A phenylalanine projects from a helix of archaeal digeranylgeranylglycerophospholipid reductase, with arginines a turn away on either side. It marks the target site considered here, where a basic rim adjoins a stretch of leucine, methionine and proline side chains near the C terminus. The binder is a 71-residue miniprotein that lays two helices across this surface.

Target sequence: MKQIYDLIVAGGGPAGSAAARTAAMRGMDVLILDKSPFPRYKPCGGALSLKALSMLDWPLPPPVLERKITGARVHYRELVAERHKGYEIAWLINRSAFDQYLLEKALLTGAEAKTEKALSFKDSGELVAVQTKDGIYKSRFLVVSSGCQDALKKNIAGPERKESMGLCLVSEIEAEEERIVERLGSSLDIYFGVAEGGYGWIFPHRGYYSVGIGGLSSFLPHPRQAMRRFLRDNGFSEQARLSGHLIPQGGNRRRVARGRVLLAGDAAGFVDPFTGEGIYYALASGRMAGEMVGDMPAAILARSYESRIEKKLGRDLRYALFFSRIMHSHPGVFLRILAREEKVLERYLEVGAGRMSYRDFMLWLLPRLPLSLMRAV

Starting binder: DEEREYLDEILREWKKLVELIRKYSRRGSSGGRRGRGRNKSNSRDSSRFLREALRAFKELFRNFLRFFLRP

The predicted pose of the binder on its target:
């Protein structure tokens, strides 16, 4: 007899694992479908914000946590703004171990997982049928958390607009821990001007650097060339292995639900358009989806999910997009303000850490702008 | 949507203000290097710049507050 699940989750990354765990804790029968066995590699800078950490119910184990970050250096050409805090502003993690850890937490609550790719779905109004290579699974609800390029999300959100797509290239470069600490300590290095509408980074993981660039695809016509130039200019081999993926630019209006089907994480476009952070939004939207499926009549689910997403995440992402456009319009002016005014840099880092909202930062900065601009230009 | 239009307007005012300040900086650099005998001209240019910058900032400030402090 074929089982009908309460929820199928397409994608076992942070968003899918959060949705599955949340629903299973409510007593739902949950199936996770992912094309890859875990652990698997995910190209990423590996920086986890404090607000993303606050979404976790327990501490991260040592294989996942690689370094606690207490400072940052922000670069634009010859300009440098640097601040060190007496407290943490982010954690560097191993994404492969992190994603596996989250999946394992979902399985402990009774969710099932299968290494099968969800290829398509049909929503009959009563059930959702999910097609894989090996057959059809049926459920009352479906959460799609399989990334921004997966065909499944297109049935809900439509194709992603070209101008709303970012590109991220990453290298993980092994080095002696002693040399990593000597170069970076417990600080993030962030470089503006190396990828338009984005940035480059050098992050001090355990036994390796994460080195990368990310920016809007339309403004980065030769991304591999830009990445190899960034590697060279910072003393790394241009022959370093490159891994890449596309990321959506958050803050743009998108349909994220229809009928019995919800989008979460990158599939829904929930990526901070200034920092490129997706993990917080993946965990938050996954949890929301897992809370709402089966908690209300199916007829109102999609609009209720979209309304709650807008209230909880959508305004923040929209303000992040606005801030990103402000900053990238004149990055030299912004960097001069940060370099000259310690308090502005401190608040900027608080936004990145998730301790201050973009709205509150911009409102705080507004009365300071006349003097700050005169000094910075 | 109406919210997006407000944000676009604020972004335009921001760009206008920054370009105004940069333009004054370029004129000051080009003209201010020639000598001491240009105090009156520099004073009038500085006054016009200040007035224009204040007008642009007031517009930015007004639109920003109207949007971000909505009840």
């Amino acid at each position: 007899m074929k089982q009908i699940y309460d929820l199928i989750v397409a994608g076992g990354g942070p968003a899918g694992s959060a949705a599955a765990r949340t629903a299973a804790m409510r007593g739902m029968d949950v199936l996770i479908l992912d094309k890859s066995p875990f652990p698997r590699y995910k190209p990423c800078g590996g920086a986890l914000s404090l607000k993303a950490l606050s979404m976790l119910d327990w501490p991260l184990p040592p294989p996942v946590l690689e370094r606690k970050i207490t400072g940052a250096r922000v670069h634009y050409r010859e300009l440098v703004a640097e601040r060190h805090k007496g407290y943490e502003i982010a954690w560097l993690i191993n994404r492969s171990a992190f994603d596996q850890y989250l999946l394992e937490k979902a399985l402990l609550t009774g969710a099932e997982a299968k290494t099968e790719k969800a290829l398509s779905f049909k929503d009959s109004g009563e059930l959702v049928a999910v097609q894989t290579k090996d057959g059809i699974y049926k459920s009352r609800f479906l959460v799609v958390s399989s990334g921004c390029q997966d065909a499944l999300k297109k049935n809900i959100a439509g194709p992603e607009r070209k101008e709303s797509m970012g590109l991220c290239l990453v290298s993980e470069i092994e080095a002696e821990e002693e040399r990593i600490v000597e170069r970076l300590g417990s600080s993030l290095d962030i470089y503006f001007g190396v990828a338009e509408g984005g940035y480059g980074w050098i992050f001090p993981h355990r036994g390796y650097y994460s080195v990368g660039i990310g920016g809007l695809s339309s403004f980065l016509p030769h991304p591999r060339q830009a990445m190899r130039r960034f590697l060279r200019d910072n003393g790394f081999s241009e022959q370093a292995r490159l891994s890449g993926h596309l990321i959506p630019q958050g803050g743009n209006r998108r349909r994220v639900a229809r009928g019995r089907v919800l989008l979460a994480g990158d599939a829904a476009g929930f990526v901070d358009p200034f920092t490129g952070e997706g993990i917080y939004y993946a965990l938050a939207s996954g949890r929301m989806a897992g809370e709402m499926v089966g908690d209300m009549p199916a007829a109102i689910l999609a609009r209720s999910y979209e309304s709650r997403i807008e209230k909880k995440l959508g305004r923040d992402l929209r303000y992040a997009l606005f801030f990103s456009r402000i900053m990238h319009s004149h990055p030299g002016v912004f960097l001069r303000i940060l370099a000259r005014e310690e308090k502005v840099l401190e608040r900027y880092l608080e936004v990145g850490a998730g301790r201050m909202s973009y709205r509150d930062f911009m409102l705080w900065l507004l009365p300071r702008l006349p003097l700050s601009l005169m000094r910075a230009v | 949507d109406e919210e997006r239009e407000y944000l676009d307007e604020i972004l335009r005012e921001w760009k206008k203000l920054v370009e105004l300040i940069r333009k004054y900086s370029r004129r000051g650099s080009s003209g201010g290097r020639r000598g001491r005998g240009r105090n009156k001209s520099n004073s009038r240019d500085s006054s016009r710049f200040l007035r224009e910058a204040l007008r642009a900032f007031k517009e930015l400030f007004r639109n920003f507050l109207r949007f971000f402090l909505r009840p």

All structures, and every shift toward stronger or weaker binding, come from computation and have not been checked by experiment.

In the starting model, L7 and I10 of the binder's first helix rest on that phenylalanine, target F322, while binder E3 and D8 form salt bridges with target R318 and R325. The helix continues toward target V377, and the second helix adds a row of phenylalanines alongside. Each mutant is compared with its parent, the best design up to that point.

A change of V to N at position 18, in the first helix, weakens predicted binding. The valine lies against target H330, whereas the mutant cannot be placed reliably on the target. Asparagine is more polar and less suited to a helix, and either property may account for the loss.

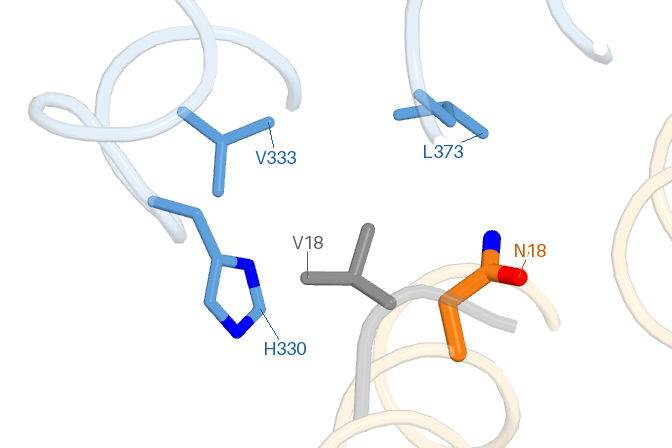
V to N at position 18, overlaid on the parent's pose, with the old side chain gray, the new one orange and target H330, V333 and L373 blue. Only one of the repeated predictions is pictured each time, with dashes for its possible hydrogen bonds; the description keeps to bonds found in a majority of the models.

With R to M at position 70, at the end of the second helix, predicted binding is also weaker. The arginine only grazes target R315, and the mutant has no dependable bound structure. Removing a positive charge near another might be expected to help, so the contacts leave this result unexplained.

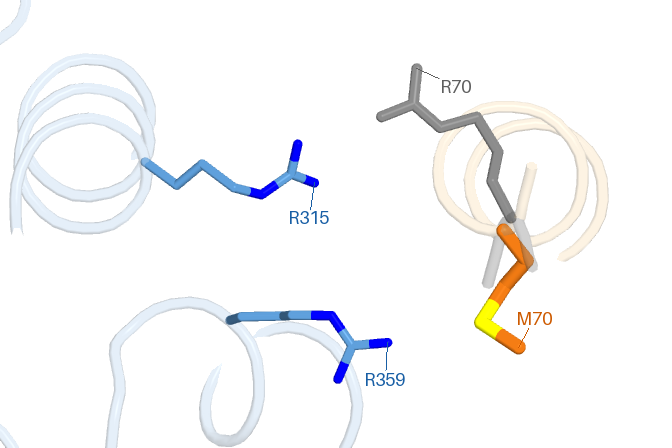
R to M at position 70, overlaid on the parent's pose, with target R315 and R359.

The next mutant combines F to L at position 61 with L to Y at position 69, and is predicted to bind more weakly. In the parent, F61 leans on target L366, and L69 just reaches target R359 and L363. The new contacts are uncertain. Reduced coverage of L366 or added bulk at the edge could be responsible, but the two cannot be separated.

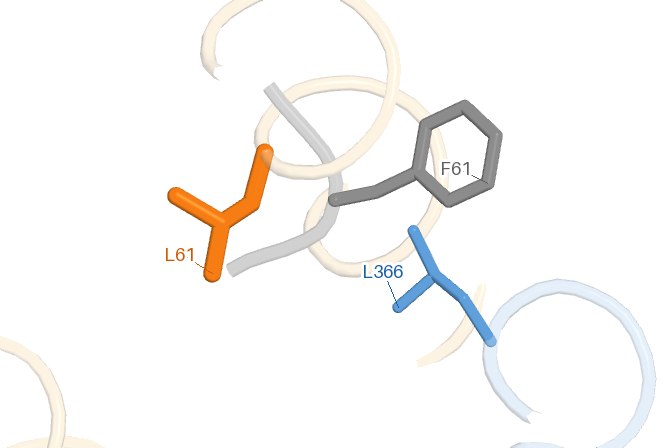
F to L at position 61, placed in the parent's pose beside target L366.

Changing L to Q at position 7 gives stronger predicted binding. Glutamine keeps the leucine's contact with target F322 and adds a hydrogen bond to target R325. It probably suits this boundary because its methylene groups can lie on the ring while its neutral amide meets the arginine. Elsewhere, binder F67 gains contact with F322, binder F64 trades target M362 and L363 for I326, and binder K15 leaves target S329. This mutant becomes the parent.

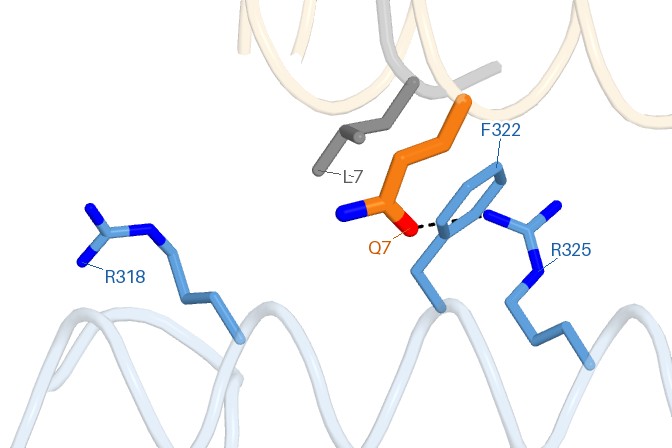
L to Q at position 7, with target R318, F322 and R325.

When E to D at position 3, Q to H at position 7, R to N at position 22 and F to A at position 68 are made together, predicted binding weakens. All replace interface residues: E3 pairs with target R318, Q7 bonds to target R325, and R22 touches target V377. Binder F68 nestles among target Y319, F322, R359, M362 and L363, a space that alanine could hardly fill. That is one plausible cost, but the mutant's placement is unresolved and no single change can be blamed.

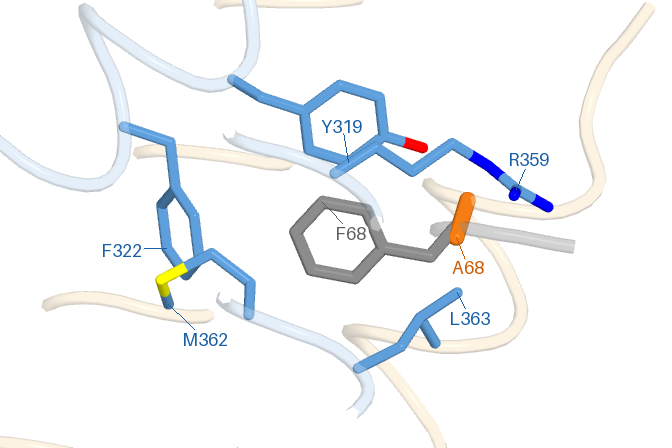
F to A at position 68, with target Y319, F322, R359, M362 and L363.

For Q to R at position 7 alone, predicted binding is much weaker, and no trustworthy complex emerges. Arginine cannot accept a hydrogen bond from target R325 as glutamine can, and it brings positive charge close to both R325 and target R318. Repulsion is a likely explanation.

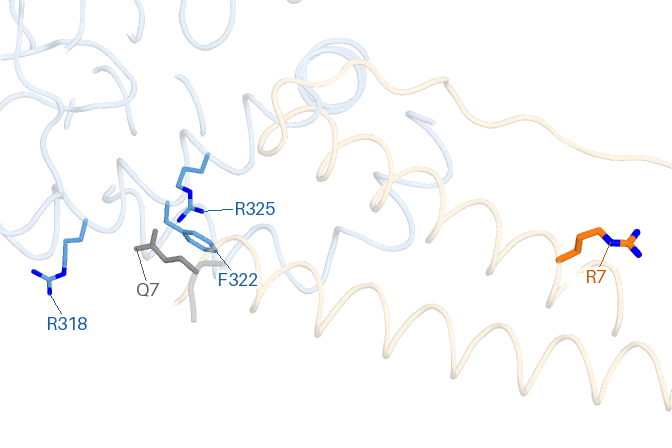
Q to R at position 7, superimposed on the parent's pose, with target R318, F322 and R325.

Pairing Q to E at position 7 with W to E at position 14 likewise makes predicted binding much weaker. The parent's W14 covers target I326, L369 and L373 and hydrogen-bonds to target S329. Although the mutant's contacts cannot be assigned, a carboxylate would probably be poorly accommodated on so nonpolar a patch. Glutamate at position 7 could in principle pair with target R325, and its own effect remains unknown.

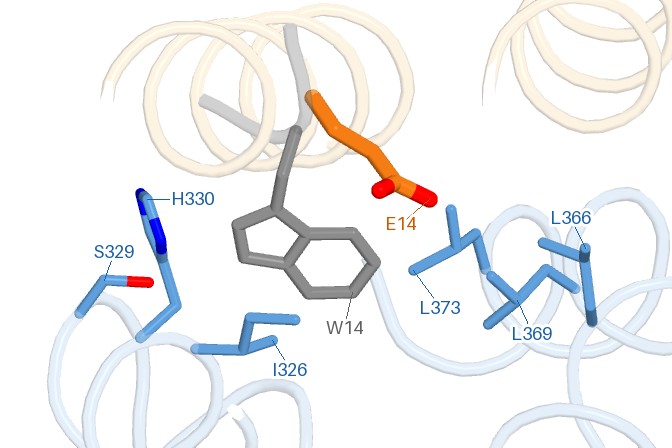
W to E at position 14, overlaid on the parent's pose, with target I326, S329, H330, L366, L369 and L373.

A mutant carrying I to M at position 21 and S to K at position 25 has stronger predicted binding. Methionine retains the isoleucine's contacts with target L373, M374 and V377. Where serine scarcely reaches V377, the longer lysine lies against it and hydrogen-bonds to the backbone of M374 and V377. Binder F49 loses contact with M374, while binder K15 and F64 regain target S329 and M362, respectively. The new bonds offer an explanation, though a better fit of the flexible methionine may also contribute. Both changes are carried forward.

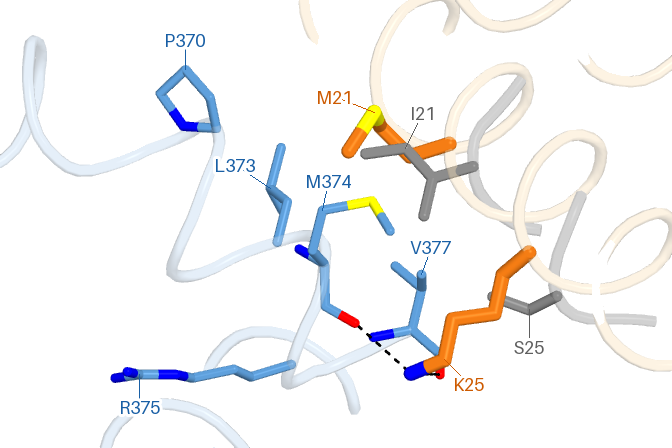
I to M at position 21 and S to K at position 25, with target P370, L373, M374, R375 and V377.

When the change is W to S at position 14, predicted binding becomes much weaker. In this parent the tryptophan spans target I326, L369 and L373, with hydrogen bonds to target S329 and the backbone of I326. The serine mutant finds no well-defined position on the target. Because serine is uncharged and is the only change, the result suggests that losing the large indole ring is costly even without an added charge.

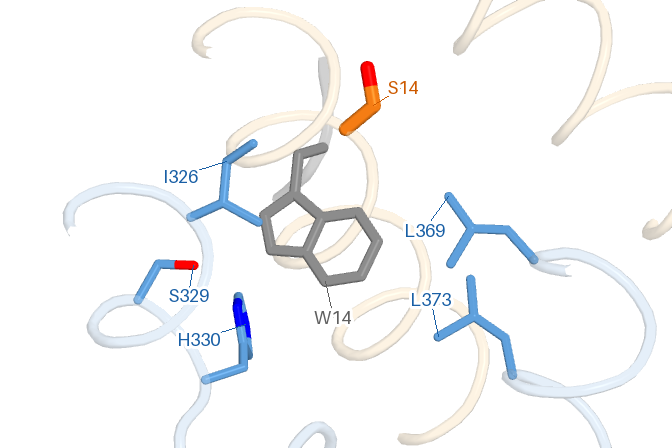
W to S at position 14, placed in the parent's pose, with target I326, S329, H330, L369 and L373.

Four changes together, I to F at position 10, S to R at position 29, F to Y at position 57 and F to V at position 61, strengthen predicted binding. Binder F10 keeps contact with target F322 and extends to I326. Y57 stays on target P370 and exchanges packing against target L366 for a hydrogen bond to its backbone, presumably through the added hydroxyl. The smaller V61 still touches L366, and position 29 makes no lasting contact before or after. Nearby, binder F64 recovers target L363 and binder F68 loses target M362. The gain belongs to the set, which passes whole into the new parent.

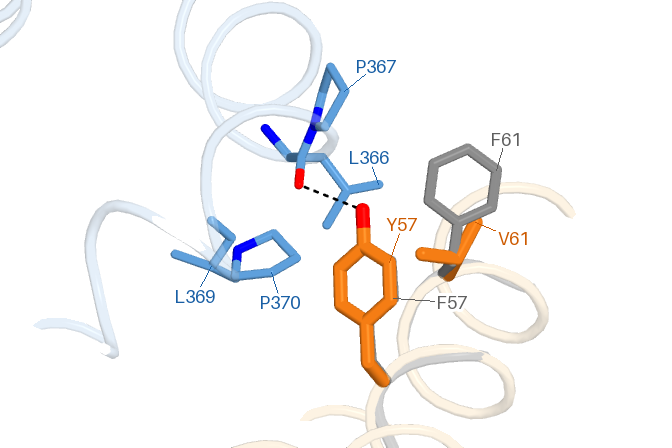
F to Y at position 57 and F to V at position 61, with target L366, P367, L369 and P370.

Combining E to D at position 3, L to M at position 17, K to L at position 25 and Y to R at position 57 yields weaker predicted binding. D3 keeps the salt bridge to target R318 and adds one to R253, and M17 meets target L373 as leucine does. L25, however, touches target V377 without the lysine's backbone hydrogen bonds, and R57 bonds to the backbone of target P367 instead of L366. The lost bonds at position 25 may outweigh the extra salt bridge, though that change is not tested alone. The parent is retained.

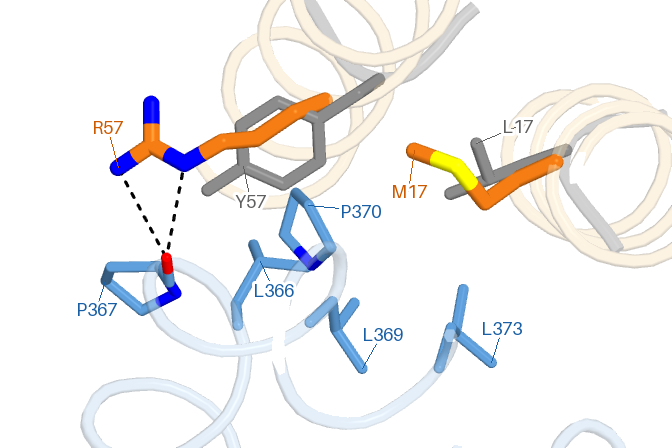
Y to R at position 57 and L to M at position 17, with target L366, P367, L369, P370 and L373.

After a change of P to V at position 71, the binder's C terminus, predicted binding is stronger. Proline has no persistent contact, whereas valine rests on target R315 and Y319 and hydrogen-bonds through its backbone to R315. Release from the proline ring may let the terminus settle against the target. Binder F68 gives up Y319, binder V18 gains target L373, and the change is kept.

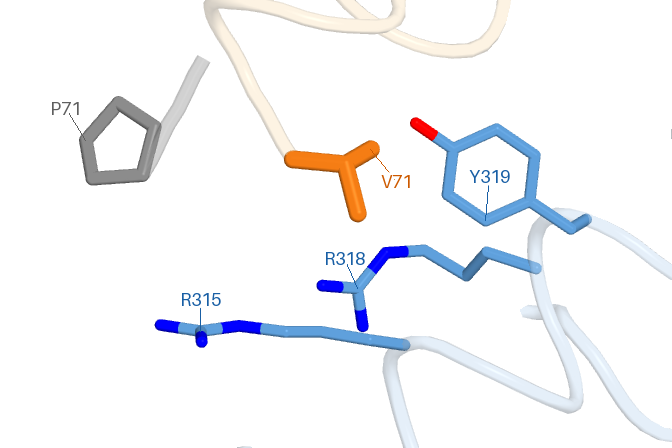
P to V at position 71, with the parent overlaid on the mutant's pose beside target R315, R318 and Y319.

Changing F to K at position 67 weakens predicted binding. The phenylalanine sits against target R318, Y319 and F322, but the lysine holds no stable contact, and the bond from binder V71 to target R315 also disappears. A positive side chain appears to be a poor substitute for a ring among these aromatic and basic neighbours.

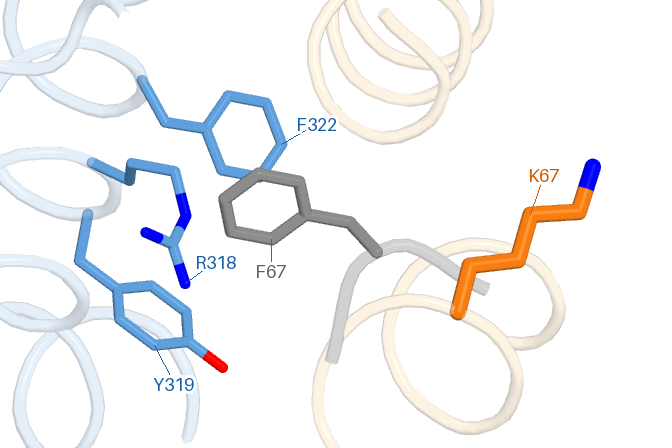
F to K at position 67, with target R318, Y319 and F322.

The best design overall is therefore the mutant that introduces V71, with predicted binding much stronger than at the start and a confidently modelled interface. It differs from the starting binder in carrying Q7, F10, M21, K25, R29, Y57, V61 and V71.

Final binder: DEEREYQDEFLREWKKLVELMRKYKRRGRSGGRRGRGRNKSNSRDSSRFLREALRAYKELVRNFLRFFLRV

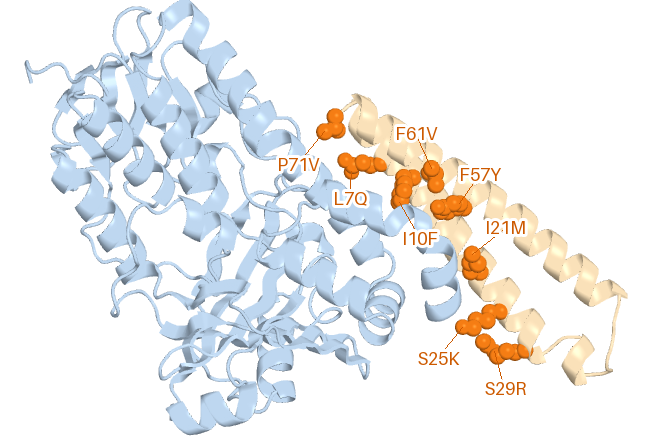
The whole final complex, with the target pale blue, the binder pale orange and the side chains that differ from the start as orange spheres.

The predictions favor a binder with large aromatic side chains at the hydrophobic patches, most clearly W14 over target I326, L369 and L373, and F67 beside target Y319 and F322. Binder F10, M21, F64 and F68 extend this nonpolar face, although their separate contributions are untested. Along the basic rim, the models favor a neutral amide at position 7 and valine at the terminus, with acids at positions 3 and 8 supplying salt bridges. Side chains that donate hydrogen bonds to the target's backbone, binder K25 and Y57, are supported as parts of combined changes. The changes to avoid, on these predictions, are positive charge at position 7 or 67, a small or acidic residue at position 14, asparagine at position 18 and methionine at position 70.